The target is an aspartyl-phosphate phosphatase Spo0E family protein from Cyanophyceae.

Target sequence: MMRICEIVQQTLKTGYLSIESENQLRLLLQTTKYQLEDLKAFMQLQQSAMTGAVIQESRELRHCVKH

Starting nanobody, numbered sequentially along the chain: QVQLQESGGGLVQAGGSLRLSCAASGRISSLLFIGWYRQAPGKEREFVATILSTGGTIYADSVKGRFTISRDNAKNTVYLQMNSLKPEDTAVYYCAALPESSSGGILDVDGDDGYWGQGTQVTVSS

Predicted complex (target, then binder):
């Protein structure tokens, strides 16, 4: 399983967060194995998603099944 | 379902301190994270500090060393201790959270799965 910082780097490179990567992040954030570098990366990714620089697959699918 | 209520804002002179509180209606230990964002007039909302369910803390560079986030699970409350306040810290401060069992995105607390408080004004005069 990739580290949080590795998932973040991959996601920032592609501009796209898959549901699979999102689930991995959710699990990793609930462990105590992360380091400060990982948490800083996660907040950077969150900011990028808030500005629209990263597209979340889960959000895109939710827009399609809004009813 | 979680409702968040901020308190502790106000007017303070530069160099002063304030302690913000965020009271939650659900157990904060079941939240993936809970934290603070702020928005100054004419600016975008920005991240300030967060505490994860595991106890890890993260701070924006602009507040590191001056602000401290903490939680009291028994009181179901998260605190932001703000020291050495500057006029640039003037903003509406919001408490926001995302639950561990959220089925939505984890990156955008503005989504349907995120919870936000109403905000508390902090004004730092020079």
């Amino acid at each position: 399983m990739m580290r949080i910082c590795e998932i973040v780097q991959q996601t920032l490179k592609t501009g796209y967060l898959s549901i699979e990567s999102e689930n991995q992040l959710r699990l990793l954030l609930q462990t105590t194995k992360y380091q400060l570098e990982d948490l800083k990366a996660f907040m950077q990714l969150q900011q990028s998603a808030m500005t629209g620089a990263v597209i979340q697959e889960s959000r895109e699918l939710r827009h399609c099944v809004k009813h | 379902q979680v409702q968040l209520q901020e308190s502790g804002g106000g007017l303070v002179q530069a160099g002063g301190s304030l302690r913000l509180s965020c009271a939650a209606s659900g157990r904060i230990s079941s939240l993936l994270f809970i934290g603070w964002y702020r928005q100054a007039p004419g600016k975008e909302r920005e991240f300030v500090a967060t505490i994860l369910s595991t106890g890890g803390t993260i701070y924006a560079d602009s507040v590191k060393g001056r602000f401290t986030i903490s939680r009291d699970n028994a009181k179901n409350t998260v605190y932001l201790q703000m020291n050495s306040l500057k006029p640039e810290d003037t903003a509406v401060y919001y408490c926001a959270a995302l639950p561990e069992s959220s089925s939505g995105g984890i990156l955008d607390v503005d989504g349907d799965d995120g919870y936000w408080g109403q905000g508390t004004q902090v004004t730092v005069s020079s």

Every structure and binding outcome here comes from computation rather than experiment.

The first mutant carries F33Y in CDR1, where the phenylalanine rests against target F42. With F33Y in place, the target is predicted to be engaged about as well as by the starting design, which remains the parent, the design on which mutants are built. The tyrosine keeps the F42 contact and adds a hydrogen bond to target Q46, which may only repay the cost of taking its hydroxyl out of water.

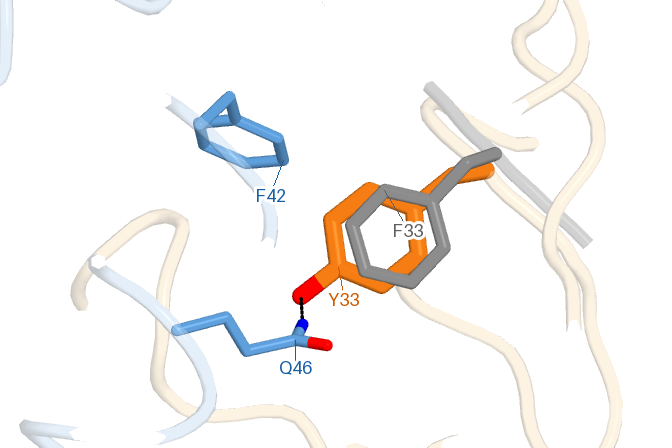
F33Y beside target F42 and Q46, with the old side chain gray, the new one orange and target residues blue. Only one of the repeated predictions is pictured each time, with dashes for its possible hydrogen bonds; the text counts only contacts that most of the models share.

P99Q replaces a CDR3 proline that only grazes target R26. The mutant is predicted to bind about as strongly as the parent and is not kept. The glutamine finds no steady partner, which may explain the indifference. Nearby, binder E100 gains a hydrogen bond to target Q30, while binder L107 loses touch with target Q56.

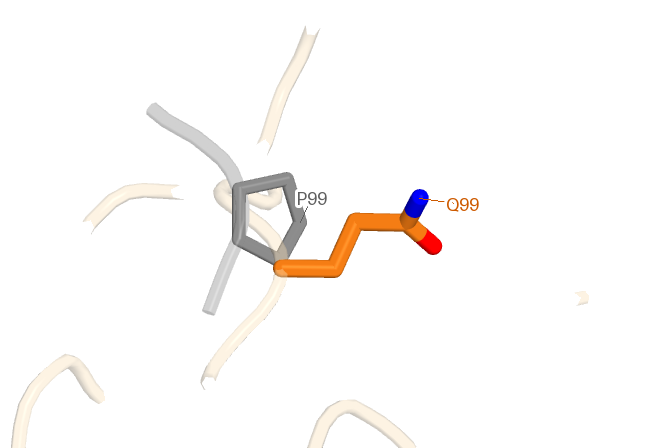
P99Q, with no target residue near enough to draw.

G105N and L107K come together in CDR3. G105 brushes target E22, R26, Q56 and S58, while L107 nestles among target L17, F42, L45, Q46, A49 and Q56. The pair is worth a look because it impairs predicted binding, so the parent stands. The mutant cannot be placed reliably on the target. A charge in that largely hydrophobic patch is a plausible cause, but the substitutions are not separated here.

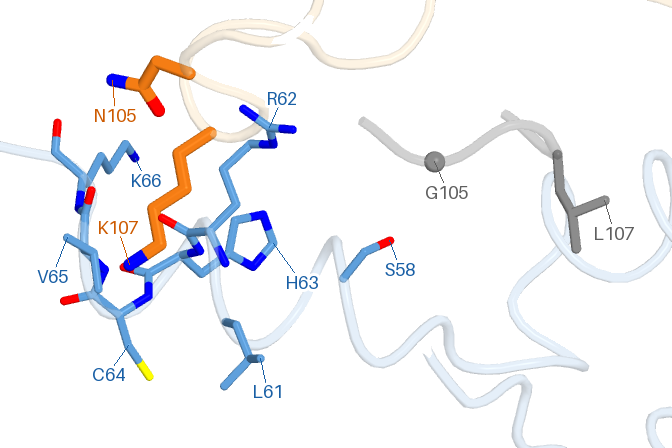
G105N and L107K laid onto the parent's pose, with target S58 and L61 through K66.

L107H changes the same leucine alone, in its patch around target F42 and L45. The predicted effect is affinity-reducing, and leucine stays. Again the model settles on no trustworthy arrangement. Histidine and lysine are both more polar than leucine, so both results fit a preference for a hydrophobic side chain here.

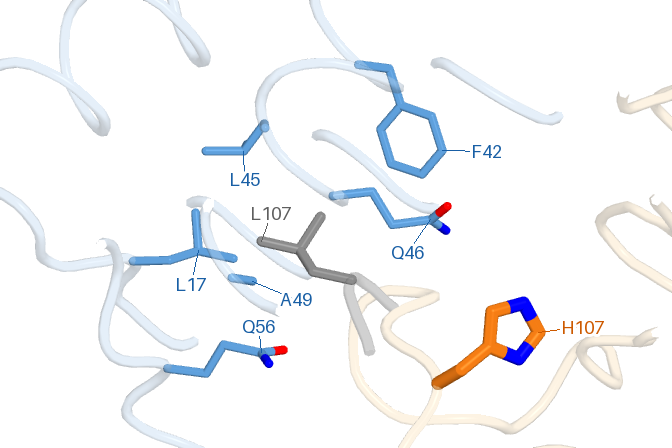
L107H laid onto the parent's pose, with target L17, F42, L45, Q46, A49 and Q56.

L52F enlarges a CDR2 residue that touches target L29, Y34 and L39. With L52F in place, modelled engagement of the target is far better, and this mutant becomes the parent. The ring keeps L29 and L39, gives up Y34 and reaches target F42 and M43, probably filling this hydrophobic surface more completely. Binder R45 also gains contact with target M50.

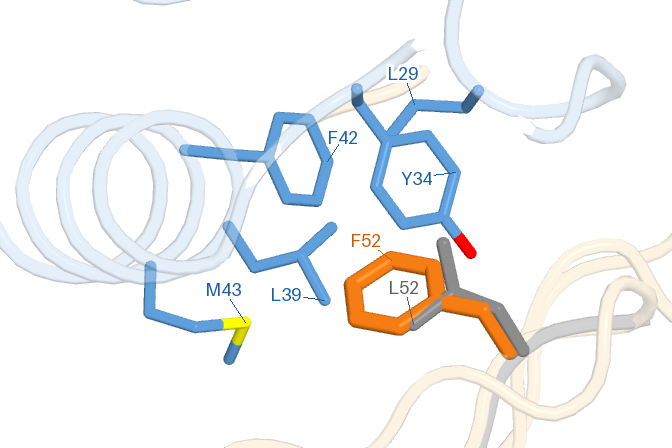
L52F among target L29, Y34, L39, F42 and M43.

F33Y is now paired with V109I in CDR3. F33 lies against target F42, and V109 scarcely reaches target Q46 and M50. The mutant is computed to bind more strongly than the parent, and both substitutions are carried forward. Y33 stays on F42, while the longer I109 settles onto M50 and binder R45 leaves it. Among other shifts, the backbones of binder G56 and S101 gain hydrogen bonds to target Y34 and R26, respectively. Better packing at 109 is a reasonable guess, since F33Y was neutral earlier, but V109I is not tested alone.

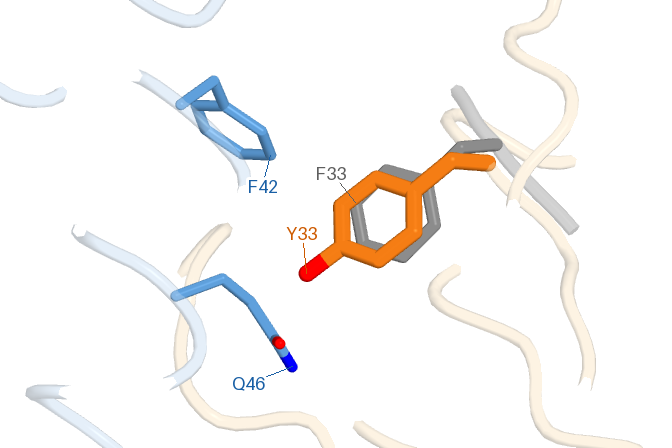
F33Y with target F42 and Q46.

I58F puts a ring in CDR2 where isoleucine contacts target L36, L39, K40 and M43. This substitution hardly moves predicted binding, so the parent is unchanged. Phenylalanine keeps all those partners but L36, suggesting that extra bulk is tolerated without being useful. Elsewhere, binder D108 stops packing against target R59, and binder D112 loses a salt bridge to target K66.

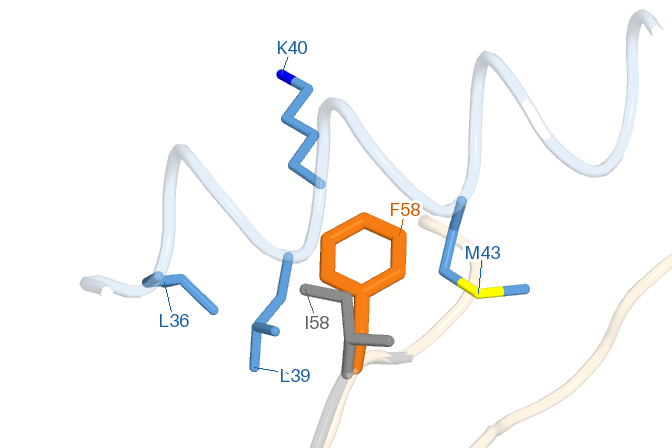
I58F with target L36, L39, K40 and M43.

T54Y alters a CDR2 threonine that fits against target Q30, T31, T32 and Y34 and hydrogen-bonds to Y34. The prediction marks it as affinity-reducing, and it is dropped. Tyrosine bonds to the backbone of Q30, but loses T31 and the hydrogen bond to Y34. Binder G56 loses its bond to Y34 too. The ring is probably too large for this target loop, and a new salt bridge from binder D110 to target R59 does not compensate.

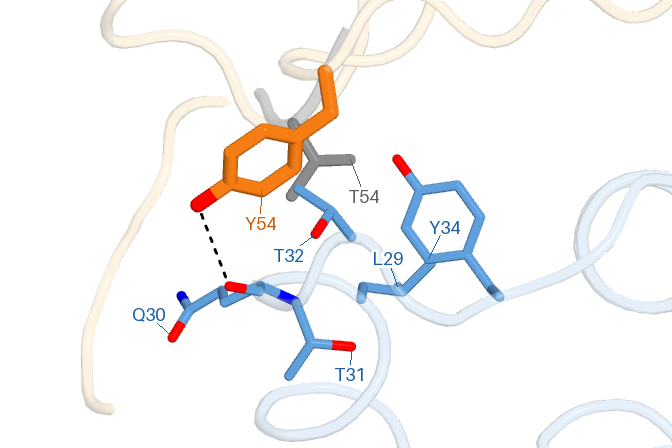
T54Y with target L29, Q30, T31, T32 and Y34.

L32Y replaces a CDR1 leucine lying on target L29 and Q30. With L32Y in place, the target is expected to be engaged worse than by the parent, so leucine is retained. Tyrosine leaves both partners to pack against and hydrogen-bond with target R26, which loses its bond to the backbone of binder S101. The mutant seems to sacrifice useful packing merely to exchange one polar contact for another.

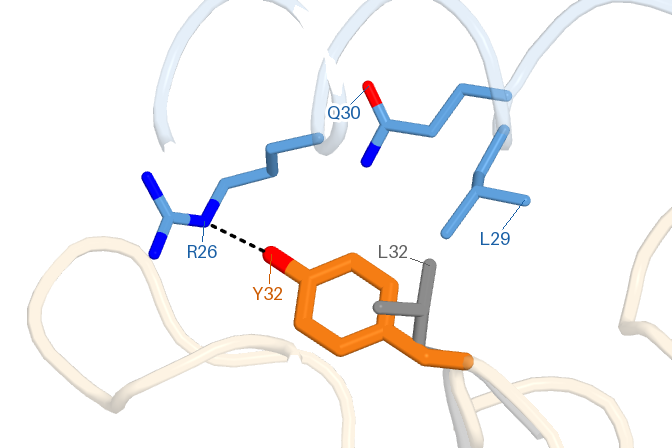
L32Y with target R26, L29 and Q30.

T54V swaps a hydroxyl for a methyl in the threonine that bonds to target Y34 and touches Q30 through T32. The mutant is predicted to bind less strongly than the parent and is set aside. Valine still touches Q30 and Y34, but loses T31, T32 and the hydrogen bond. Because the two side chains are nearly the same size, the hydroxyl itself appears to matter.

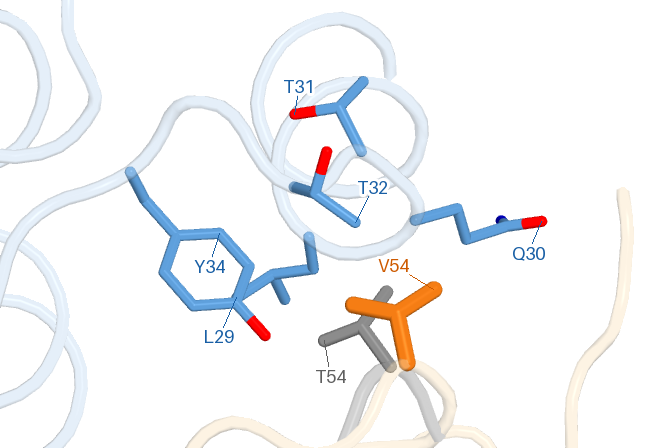
T54V with target L29, Q30, T31, T32 and Y34.

T54N and I58Y change both the threonine on the target loop around Y34 and the isoleucine on target L36, L39, K40 and M43. The combination impairs modelled binding and is not adopted. Y58 keeps the isoleucine's partners. N54 still hydrogen-bonds to Y34 but loses target Q30, T31 and T32, and the bond from binder G56 to Y34 disappears. A hydrogen bond without threonine's close fit may be insufficient, although I58Y could share the blame.

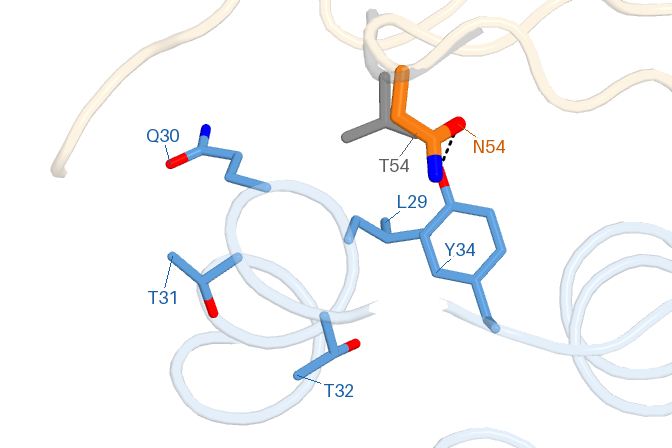
T54N with target L29, Q30, T31, T32 and Y34.

I58F returns with E100L in CDR3. I58 sits on target L36, L39, K40 and M43, while E100 only skims target Q30. The pair is computed to be affinity-neutral, and the parent stays. F58 covers the same residues, L100 now leans on Q30, and the backbone of binder L107 bonds to target Q46. As I58F alone was also neutral, E100L seems to add little despite the new contacts.

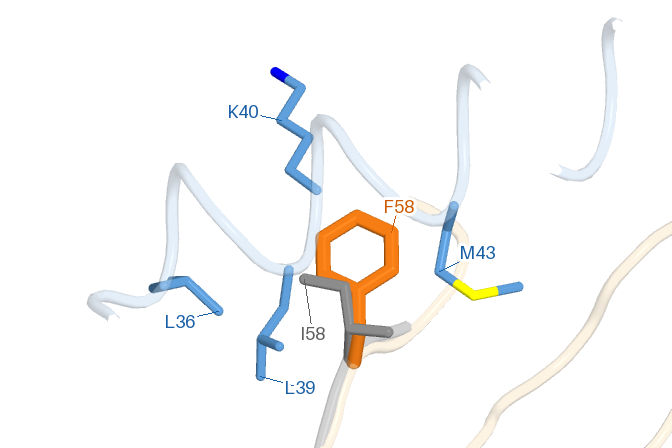
I58F with target L36, L39, K40 and M43.

E100L, G104Y and G105L are combined in CDR3. E100 has marginal contact with target Q30, G104 bonds through its backbone to target R26, and G105 lightly touches target E22, R26, S58 and R62. With these in place, predicted engagement is better than the parent's, and all three are carried forward.

L100 rests on Q30. Y104 keeps the backbone bond and lies against target S58, R59 and R62. L105 packs against target E22, L25, R26 and F42, and its backbone bonds to E22. Elsewhere, binder Y33 replaces binder Y37 in bonding to target Q46. The former glycine positions probably help by covering more surface and stiffening the loop, though their contributions cannot be separated.

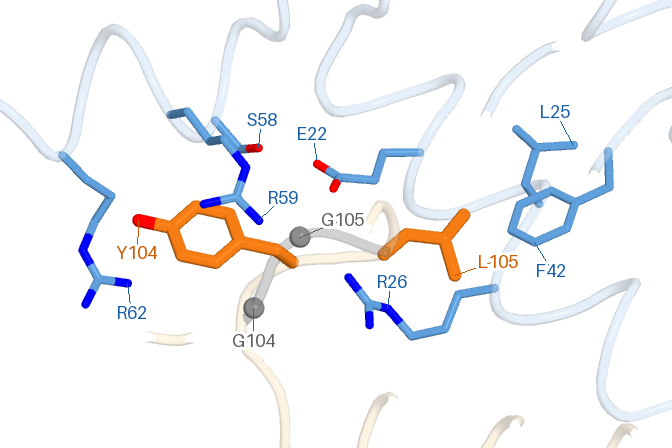
G104Y and G105L with target E22, L25, R26, F42, S58, R59 and R62.

T54L and S102W replace the threonine bonded to target Y34 and a CDR3 serine whose backbone bonds to target R26. The mutant is predicted to bind far less strongly than the parent and is discarded. L54, like valine, retains only packing against target Q30 and Y34. W102 hardly meets R26, and the backbone bonds to that arginine from binder positions 102 and 104 both vanish. Losing polar anchors at both sites may explain the size of the drop.

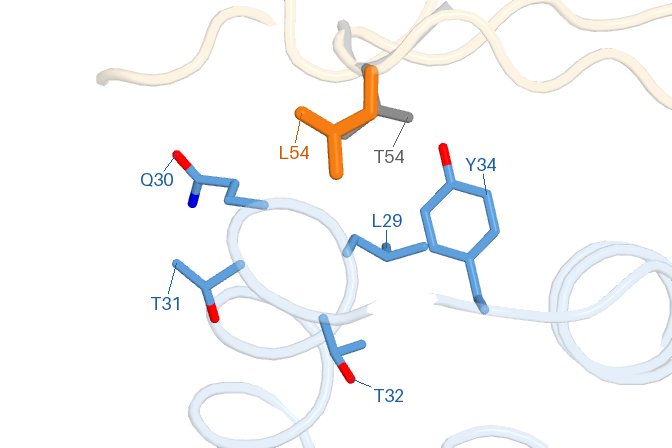
T54L with target L29, Q30, T31, T32 and Y34.

F52M puts a flexible chain in place of the ring that touches target L29, L39 and F42. It deserves attention because it greatly impairs predicted binding, so phenylalanine stays. Methionine keeps L29 and L39 but misses F42, as leucine did, which suggests that reaching F42 with a rigid ring matters. Binder L32, Y37 and T54 also lose contact with target L29, M43 and T31, respectively.

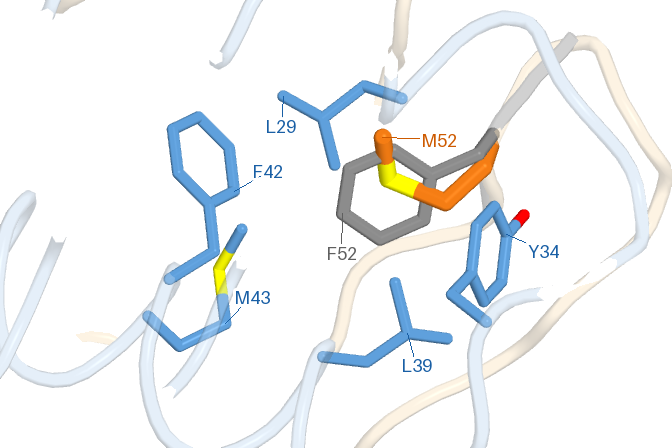
F52M with target L29, Y34, L39, F42 and M43.

T54Y, I58F and L105S are made together. In the parent, T54 holds the target loop around Y34, I58 covers target L36, L39, K40 and M43, and L105 meets target E22, L25, R26 and F42. The predicted effect is strongly affinity-reducing, and none is kept. Y54 touches only target Q30, F58 keeps the same partners, and S105 trades the leucine's contacts for a hydrogen bond to target Q56. T54Y was already harmful alone, and lost packing at 105 probably adds to the damage.

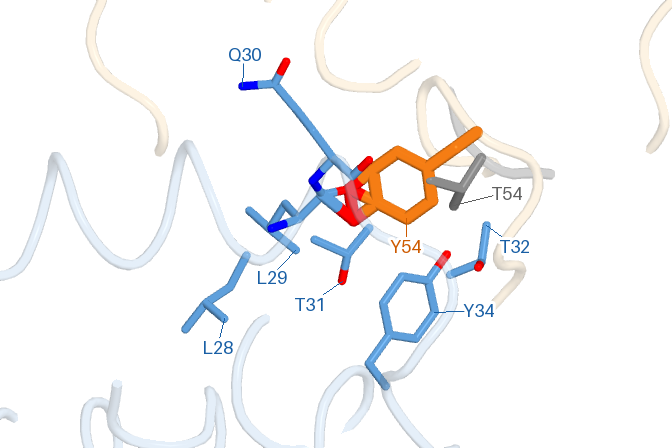
T54Y with target L28 through T32 and Y34.

The best design overall carries F33Y, L52F, E100L, G104Y, G105L and V109I, and is predicted to bind far better than the starting nanobody.

Final sequence: QVQLQESGGGLVQAGGSLRLSCAASGRISSLLYIGWYRQAPGKEREFVATIFSTGGTIYADSVKGRFTISRDNAKNTVYLQMNSLKPEDTAVYYCAALPLSSSYLILDIDGDDGYWGQGTQVTVSS

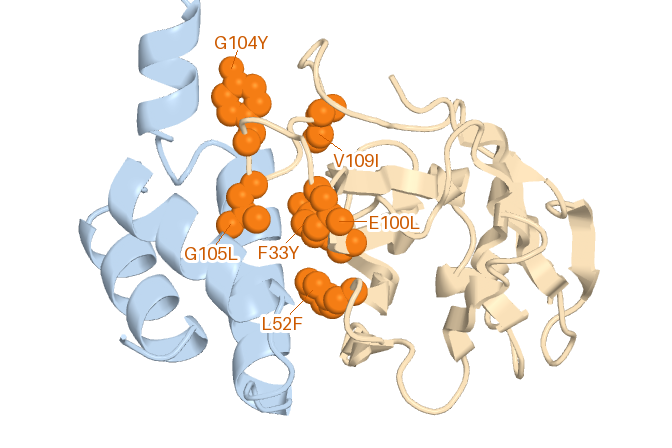
The final complex, with the target pale blue, the binder pale orange and side chains that differ from the start as orange spheres.

The predictions favor a binder that covers the target's hydrophobic helical surface around L25, L29, L39, F42, M43 and M50. The clearest preference is for phenylalanine at binder position 52, with leucine retained at 32. The favored combinations also supply Y33, Y104, L105 and I109, though none is shown to help alone. Position 58 accepts isoleucine or phenylalanine, and 99 and 100 seem permissive. Leucine is preferred at 107 in the starting pose, although in the final model binder I106 occupies much of its patch.

Around this core, the models favor closely fitted polar contacts: threonine at binder 54 against target Y34, and CDR3 backbone bonds to target R26. Binder D108 and D113 also pair with target R59, but were never varied. The changes to avoid are tyrosine at 32, leucine or methionine at 52, added bulk or a missing hydroxyl at 54, and polar or charged residues at 107. Tryptophan at 102 and serine at 105 are also suspect, though each appears only in combination.